Mutations in a nanobody designed against HicA

The target was a HicA protein from an uncultured Gammaproteobacteria bacterium. The site lay where its C-terminal residues met its N-terminal region and a nearby helix and loop.

Target sequence: MNNKQRKILKKIMTTPALASVEFDEVVKCMVAMGCDFKQGEGSRVAFIIGSEVLVIHKPHPNKELKRYAVKQLQLFIKQTEDFL

Starting nanobody: QVQLQESGGGLVQAGGSLRLSCAASGNSFSGRSMGWYRQAPGKERELVASIKVTDRLKYADSVKGRFTISRDNAKNTVYLQMNSLKPEDTAVYYCAAPDLSRRERSISNPALVGYWGQGTQVTVSS

A model of the two together, with the target as the first chain:
């Protein structure tokens, strides 16, 4: 994981959740941490670590995730931190 | 393919300090979860401290307030600053990292840690 991706991770983990977190940057950051990423049906995407799965919706037309989705991502990262 | 190399152990009197270093080879571990374990003679290997990918820290109760884990991602190095050392801190100290190629992995479970360093001896005399 490079310095740019670590900055994105810090942005994701900011409390309260930011509205400026971009989906494409999240995907790159999560993959660099060892997370699998899969496109699901429609706008659904999945982040997978071992047996743990997070499903969120790809934002459209905006690049940024809604704060709700960022909160879900924060919880997923916390739940799986020993596996990363 | 990944190697962890500890350094900085030695003999120190009670109340003293040591700083351990763990150099990681391989870019796959930069900024990832890392941990320090220790094993005293006749005891099981125990987690002393871990630093998560998020920089969240965790410590064993026996070392809270005395030990500090940190890292320098540019150097791929994790540190353990040990202050106010006690004879019961005497152990071989191991650097640890999860093997991300394995489905079952954990920095917090010694059976599921994937990579270990060779260990560095810390001896605290009274």
């Amino acid at each position: 994981m490079n310095n740019k991706q670590r900055k994105i991770l810090k942005k994701i983990m900011t409390t309260p959740a930011l509205a400026s977190v971009e989906f494409d940057e999240v995907v790159k950051c999560m993959v660099a941490m060892g997370c699998d990423f899969k496109q699901g049906e429609g706008s659904r995407v999945a982040f997978i670590i071992g047996s743990e799965v997070l499903v969120i919706h790809k934002p459209h037309p905006n690049k940024e995730l809604k704060r709700y989705a960022v909160k879900q991502l924060q919880l997923f990262i916390k739940q799986t931190e020993d596996f990363l | 393919q990944v190697q962890l190399q500890e350094s900085g152990g030695g003999l120190v009197q009670a109340g003293g300090s040591l700083r351990l270093s763990c150099a990681a080879s391989g870019n796959s571990f930069s900024g990832r979860s890392m941990g320090w374990y220790r094993q005293a003679p006749g005891k099981e290997r125990e987690l002393v401290a871990s630093i998560k990918v998020t920089d969240r820290l965790k410590y064993a109760d026996s070392v809270k307030g005395r030990f500090t884990i940190s890292r320098d991602n540019a150097k791929n190095t994790v540190y353990l600053q040990m202050n106010s050392l006690k004879p019961e801190d005497t152990a071989v100290y191991y650097c640890a990292a999860p093997d991300l190629s394995r489905r079952e992995r954990s920095i917090s479970n010694p059976a599921l840690v994937g990579y270990w360093g060779q260990g560095t001896q810390v001896t605290v005399s009274s």

Residues were numbered sequentially along each chain, without an antibody numbering scheme, and all mutations were in the nanobody. At the start, its three binding loops (CDR1, CDR2 and CDR3) surrounded target Glu81, Asp82, Phe83 and Leu84, and also reached target Met1, Arg6, Met33 and Gly34. All structures and changes in binding came from computational prediction, not from laboratory measurement.

1. With V53M and T54W in CDR2, the modelled interface deteriorated sharply relative to the starting design. Val53 had nestled against target Met1, Met33 and Leu84, while Thr54 had only grazed Leu9, Met13, Ile77 and Glu81. The variant could not be placed reliably. Two larger side chains may have overfilled this largely hydrophobic patch.

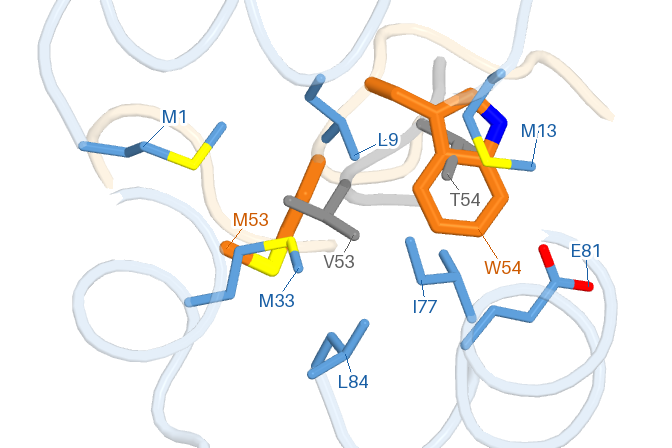
V53M and T54W near target Met1, Leu9, Met33 and Leu84, with old side chains in gray, new ones in orange and target residues in blue. In every panel, a dashed line is a polar contact in that particular model; only those that persist from model to model count as bonds in the text.

2. D55G and R56Q in CDR2 scored below the starting design. Asp55 had made marginal contact with target Lys10, whereas Arg56 had lain against target Glu81 and formed a salt bridge with it. Neutral glutamine could not supply that charge pairing, and glycine may have loosened the loop, but the binding mode was too uncertain to distinguish these explanations.

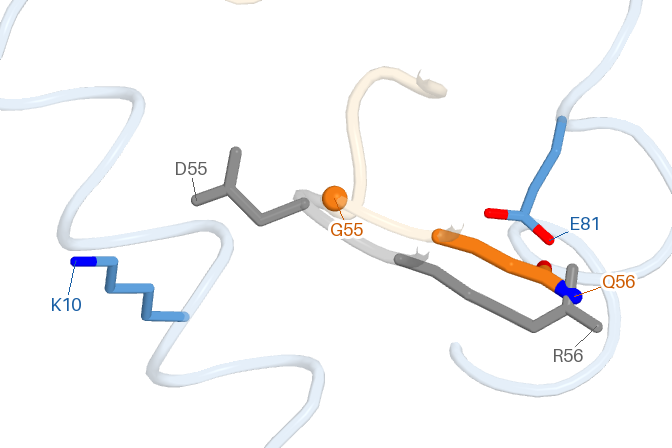
D55G and R56Q with target Lys10 and Glu81.

3. D55Y and R56P made the nanobody much less likely to bind, by the model. No dependable arrangement of the complex emerged. Proline removed the salt bridge to target Glu81 and may have distorted the CDR2 backbone, while tyrosine added bulk near target Lys10.

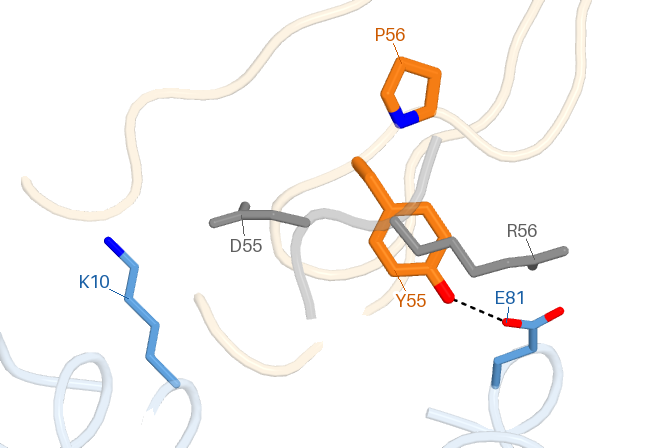
D55Y and R56P beside target Lys10 and Glu81.

4. Predicted affinity decreased greatly with T54E in CDR2 and L100Y in CDR3. Leu100 had rested on target Gly34, and Thr54 had sat at the edge of target Leu9, Met13, Ile77 and Glu81. The new contacts could not be defined. Glutamate may have been unsuited to hydrophobic and acidic neighbors, or the rigid tyrosine ring may have fitted poorly.

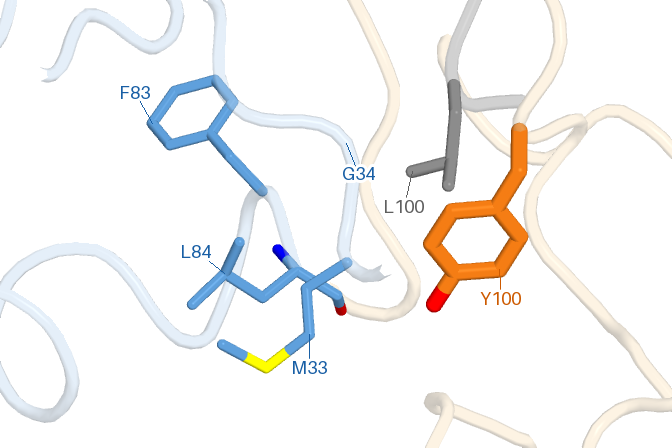
L100Y with target Met33, Gly34, Phe83 and Leu84.

5. S33P in CDR1 together with V53L in CDR2 was computed to be unfavorable. Ser33 had hydrogen-bonded to the backbone of target Glu81 and Leu84, including a main-chain bond to Leu84. Proline, lacking both the hydroxyl and the amide hydrogen, merely brushed Leu84. Leu53 retained target Met1 and Met33 but lost Leu84. Nanobody Arg105 and Ser106 left target Phe83 and bonded to the backbone of Met33 and Asp82, respectively. The hold on the target's C-terminus appeared to have slipped.

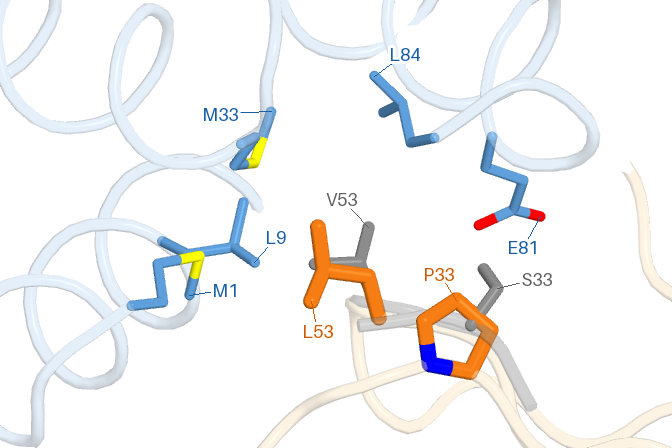
S33P and V53L with target Met1, Met33, Glu81 and Leu84.

6. With R56S in CDR2 and P98I in CDR3, the modelled interface improved. Ser56 replaced the salt bridge to target Glu81 with a hydrogen bond. Pro98 had scarcely reached target Leu84, whereas Ile98 lay against both Phe83 and Leu84. This added hydrophobic contact plausibly outweighed the loss of the salt bridge and of contact between nanobody Val53 and target Met1, although the mutations were not separated. Both were carried forward in the best design so far.

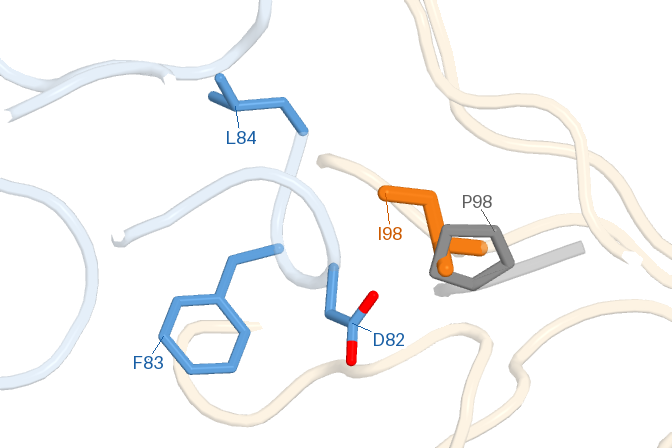
P98I with target Asp82, Phe83 and Leu84.

7. R105I in CDR3 scored far below design 6. Arg105 had hydrogen-bonded to the backbone of target Gly34 and Phe83, linking two parts of the site. Isoleucine was shorter and had no side-chain donors, and the model no longer settled on a binding mode. As the only mutation, it suggested that this position needed arginine's reach and hydrogen bonding.

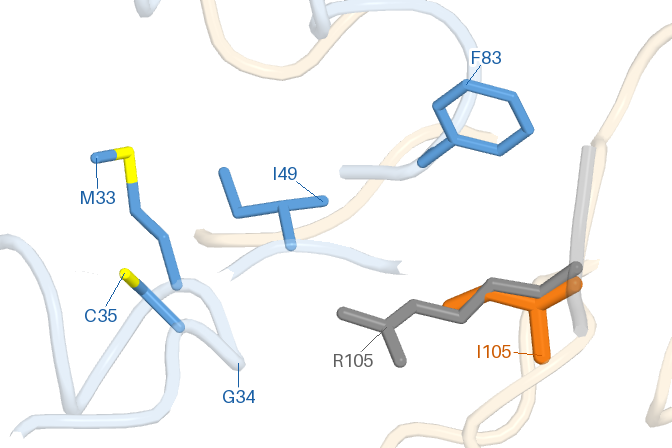
R105I among target Met33, Gly34, Ile49 and Phe83.

8. I107K in CDR3 caused a large decrease in predicted affinity from design 6. Ile107 had leaned on target Asp82 and shared a main-chain hydrogen bond with it. Although lysine might have been expected to suit an acidic neighbor, no reliable complex was obtained. The branched isoleucine may have helped shape the loop for that bond.

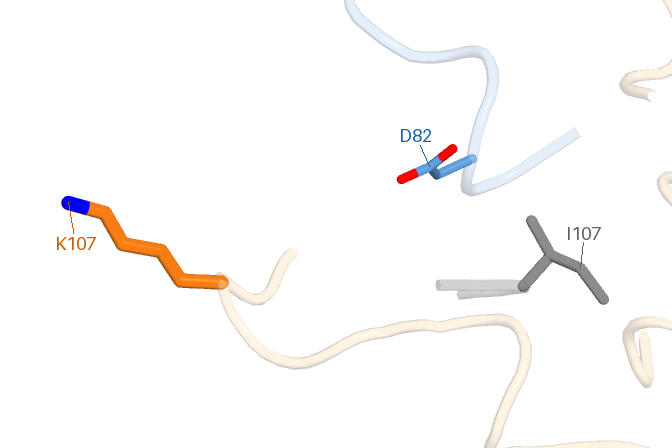
I107K beside target Asp82, with the variant laid onto the earlier design's pose.

9. The pair S33R in CDR1 and S108H in CDR3 was computed to be strongly unfavorable against design 6. Ser33 had bonded to the backbone of target Glu81 and Leu84, and Ser108 to target Asp82. The variant's position on the target was unresolved. Both serines had made close polar contacts, where larger residues may have lacked room.

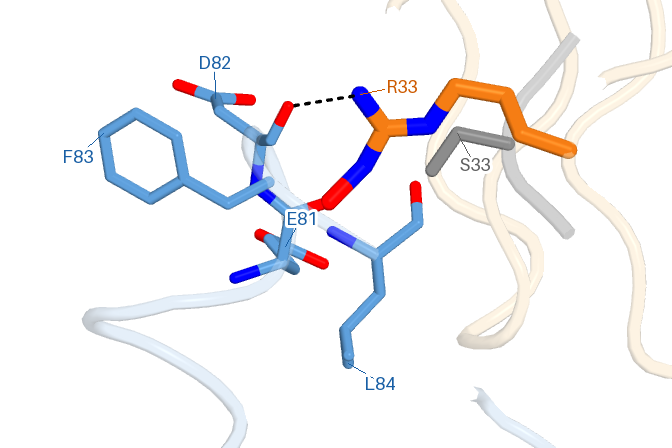
S33R with target Glu81, Asp82, Phe83 and Leu84.

10. G31R in CDR1 and S106E in CDR3 left the nanobody far less likely to bind than design 6, by the model. Gly31 had lightly touched target Met1, Arg6, Ala32 and Met33, and Ser106 had lain against target Phe83. No trustworthy placement was found. Arginine may have crowded the site near target Arg6, or glutamate may have been repelled by the acidic C-terminus.

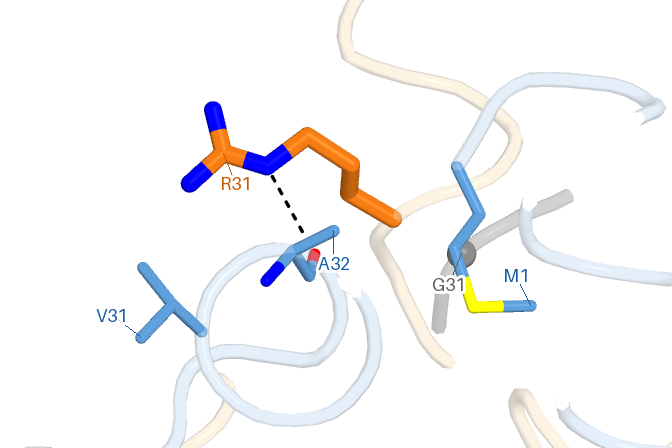
G31R near target Met1, Val31 and Ala32.

11. Predicted affinity increased over design 6 with K52Y in CDR2. Lys52 had lain along target Glu81 and Asp82, forming a salt bridge with the latter. Tyrosine kept contact with both without the charge, while nanobody Ser106 and the backbone of Ser108 gained hydrogen bonds to Asp82. The ring probably offered a firmer surface and left the carboxylate available to CDR3. This became the best design so far.

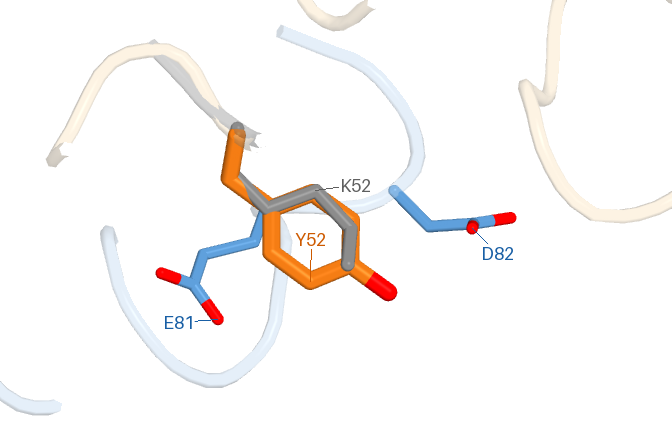
K52Y against target Glu81 and Asp82.

12. The modelled interface deteriorated from design 11 with I98P and L112G in CDR3. Restoring proline gave up contact with target Phe83 and left only a slight touch on Leu84. Nanobody Ser30 and Ser33 lost hydrogen bonds to the backbone of target Met1, Glu81 and Leu84, although Ile107 gained one to Asp82. Neither residue at 112 contacted the target consistently, which pointed to position 98, though glycine could have affected the loop indirectly.

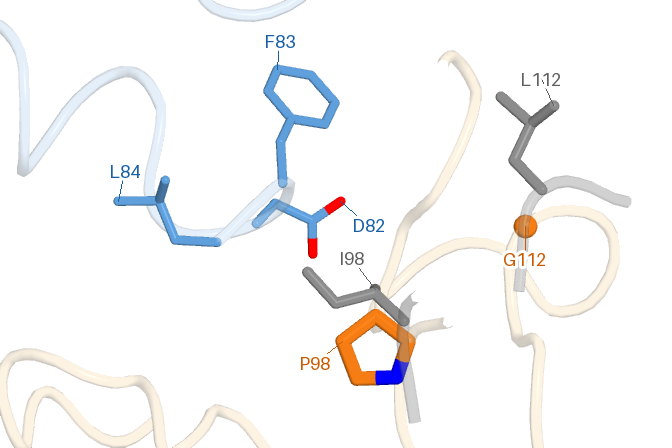
I98P and L112G, shown with target Asp82, Phe83 and Leu84.

13. G31S in CDR1 with L100R in CDR3 scored above design 11. Leu100 had rested on target Met33; arginine lay along Met33 and Gly34 and added hydrogen bonds to the backbone of Ala32 and Met33. Its donors probably suited the exposed carbonyls at that helix end. Ser31 remained peripheral, and its contribution was not isolated. Nanobody Ser30 lost a bond to target Arg6, and Thr54 lost contact with target Leu9. Both mutations were retained in the best design so far.

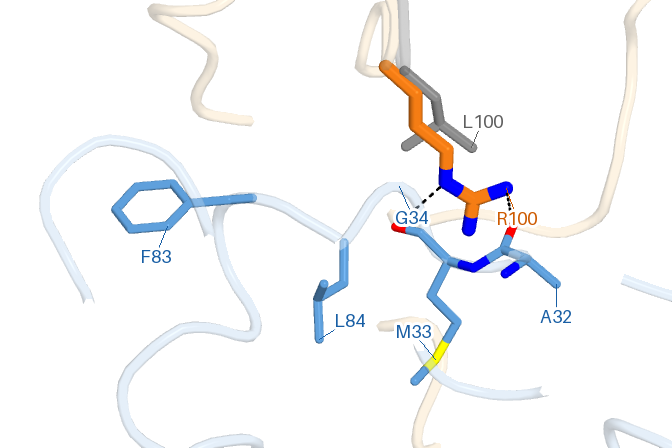
L100R with target Ala32, Met33, Gly34 and Phe83.

14. With S33W in CDR1 and I107N in CDR3, predicted affinity decreased steeply from design 13. Trp33 kept the main-chain bond to target Leu84 but lost serine's other bonds to Glu81 and Leu84. Asn107 preserved the contacts with target Asp82 and added bonds to the backbone of Glu81 and Asp82. Nanobody Arg100 and Ser106 lost contact with target Gly34 and Phe83, respectively. The added bonds evidently did not compensate, perhaps because tryptophan displaced neighboring contacts.

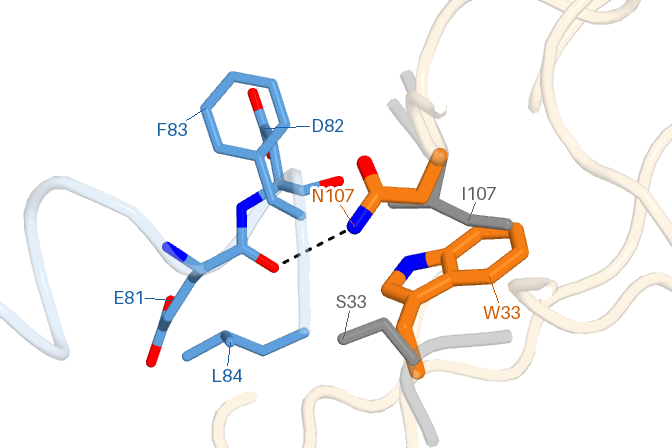
S33W and I107N around target Glu81, Asp82, Phe83 and Leu84.

15. Y52S and S56E in CDR2 were computed to be unfavorable relative to design 13. Tyr52 had covered target Glu81 and Asp82 and hydrogen-bonded to Asp82, whereas serine hardly reached Glu81. Ser56 had bonded to target Lys78; glutamate instead placed a negative charge against Glu81. Nanobody Thr54 and Ser106 also lost bonds to this acidic pair. New salt bridges from nanobody Lys58 to both acids apparently did not offset these losses and the likely repulsion.

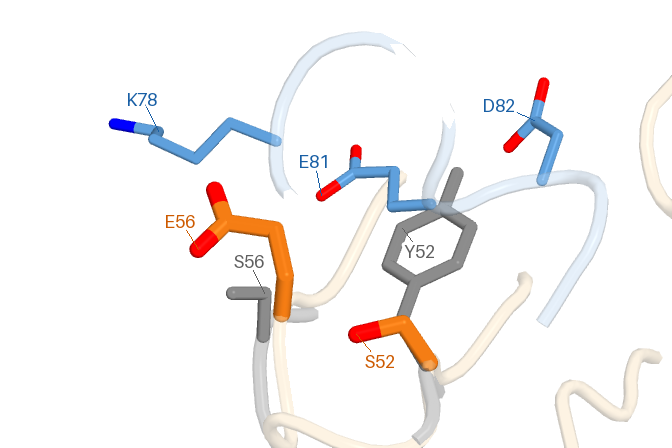
Y52S and S56E with target Lys78, Glu81 and Asp82.

16. I98V and S106G in CDR3 left predicted affinity essentially unchanged from design 13. Valine preserved the hydrophobic contacts with target Phe83 and Leu84. Glycine gave up serine's hydrogen bond to target Asp82 and most contact with Phe83, while the backbone of nanobody Ile107 gained a bond to Asp82, possibly in compensation. The mutations were not carried forward.

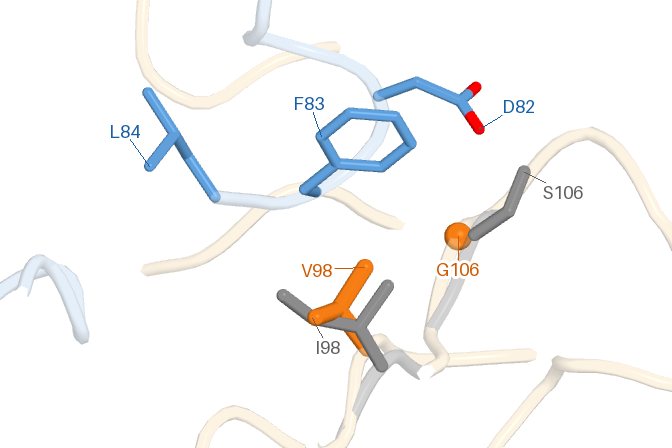
I98V and S106G with target Asp82, Phe83 and Leu84.

Design 13 was the best overall, carrying G31S, K52Y, R56S, P98I and L100R. Its interface was predicted with confidence, and it scored far above the starting design.

Final nanobody: QVQLQESGGGLVQAGGSLRLSCAASGNSFSSRSMGWYRQAPGKERELVASIYVTDSLKYADSVKGRFTISRDNAKNTVYLQMNSLKPEDTAVYYCAAIDRSRRERSISNPALVGYWGQGTQVTVSS

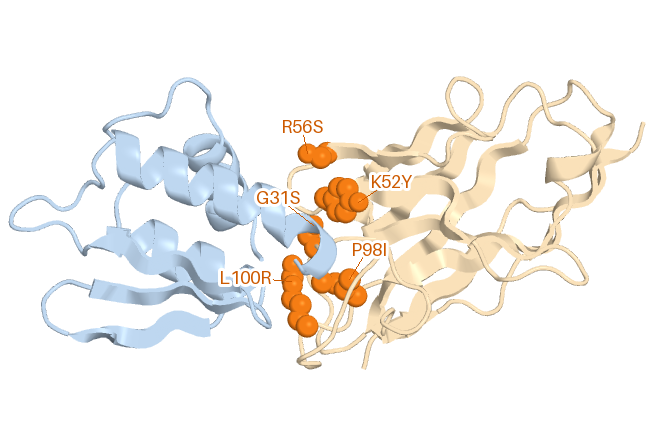
The final complex, with the target in pale blue, the nanobody in pale orange and side chains differing from the start as orange spheres.

The predictions favored a binder that gripped the target's C-terminal residues through backbone hydrogen bonds and compact hydrophobic contacts. Nanobody Ser33 bonded to the backbone of target Glu81 and Leu84, while Val53 and a branched aliphatic residue at 98 covered target Met33, Phe83 and Leu84. Arginines at 100 and 105 supplied long donors for the target backbone around Ala32 to Gly34 and at Phe83. Target Glu81 and Asp82 were well served by neutral partners, namely Tyr52, Thr54, Ser106, Ser108 and the backbone of Ile107, with Ser56 reaching target Lys78.

The clearest changes to avoid were isoleucine at 105 and lysine at 107, each unfavorable alone. Paired mutations argued, less directly, against replacing Ser33, enlarging residues 53 and 54, restoring proline at 98, or placing glutamate near the target's acidic C-terminus.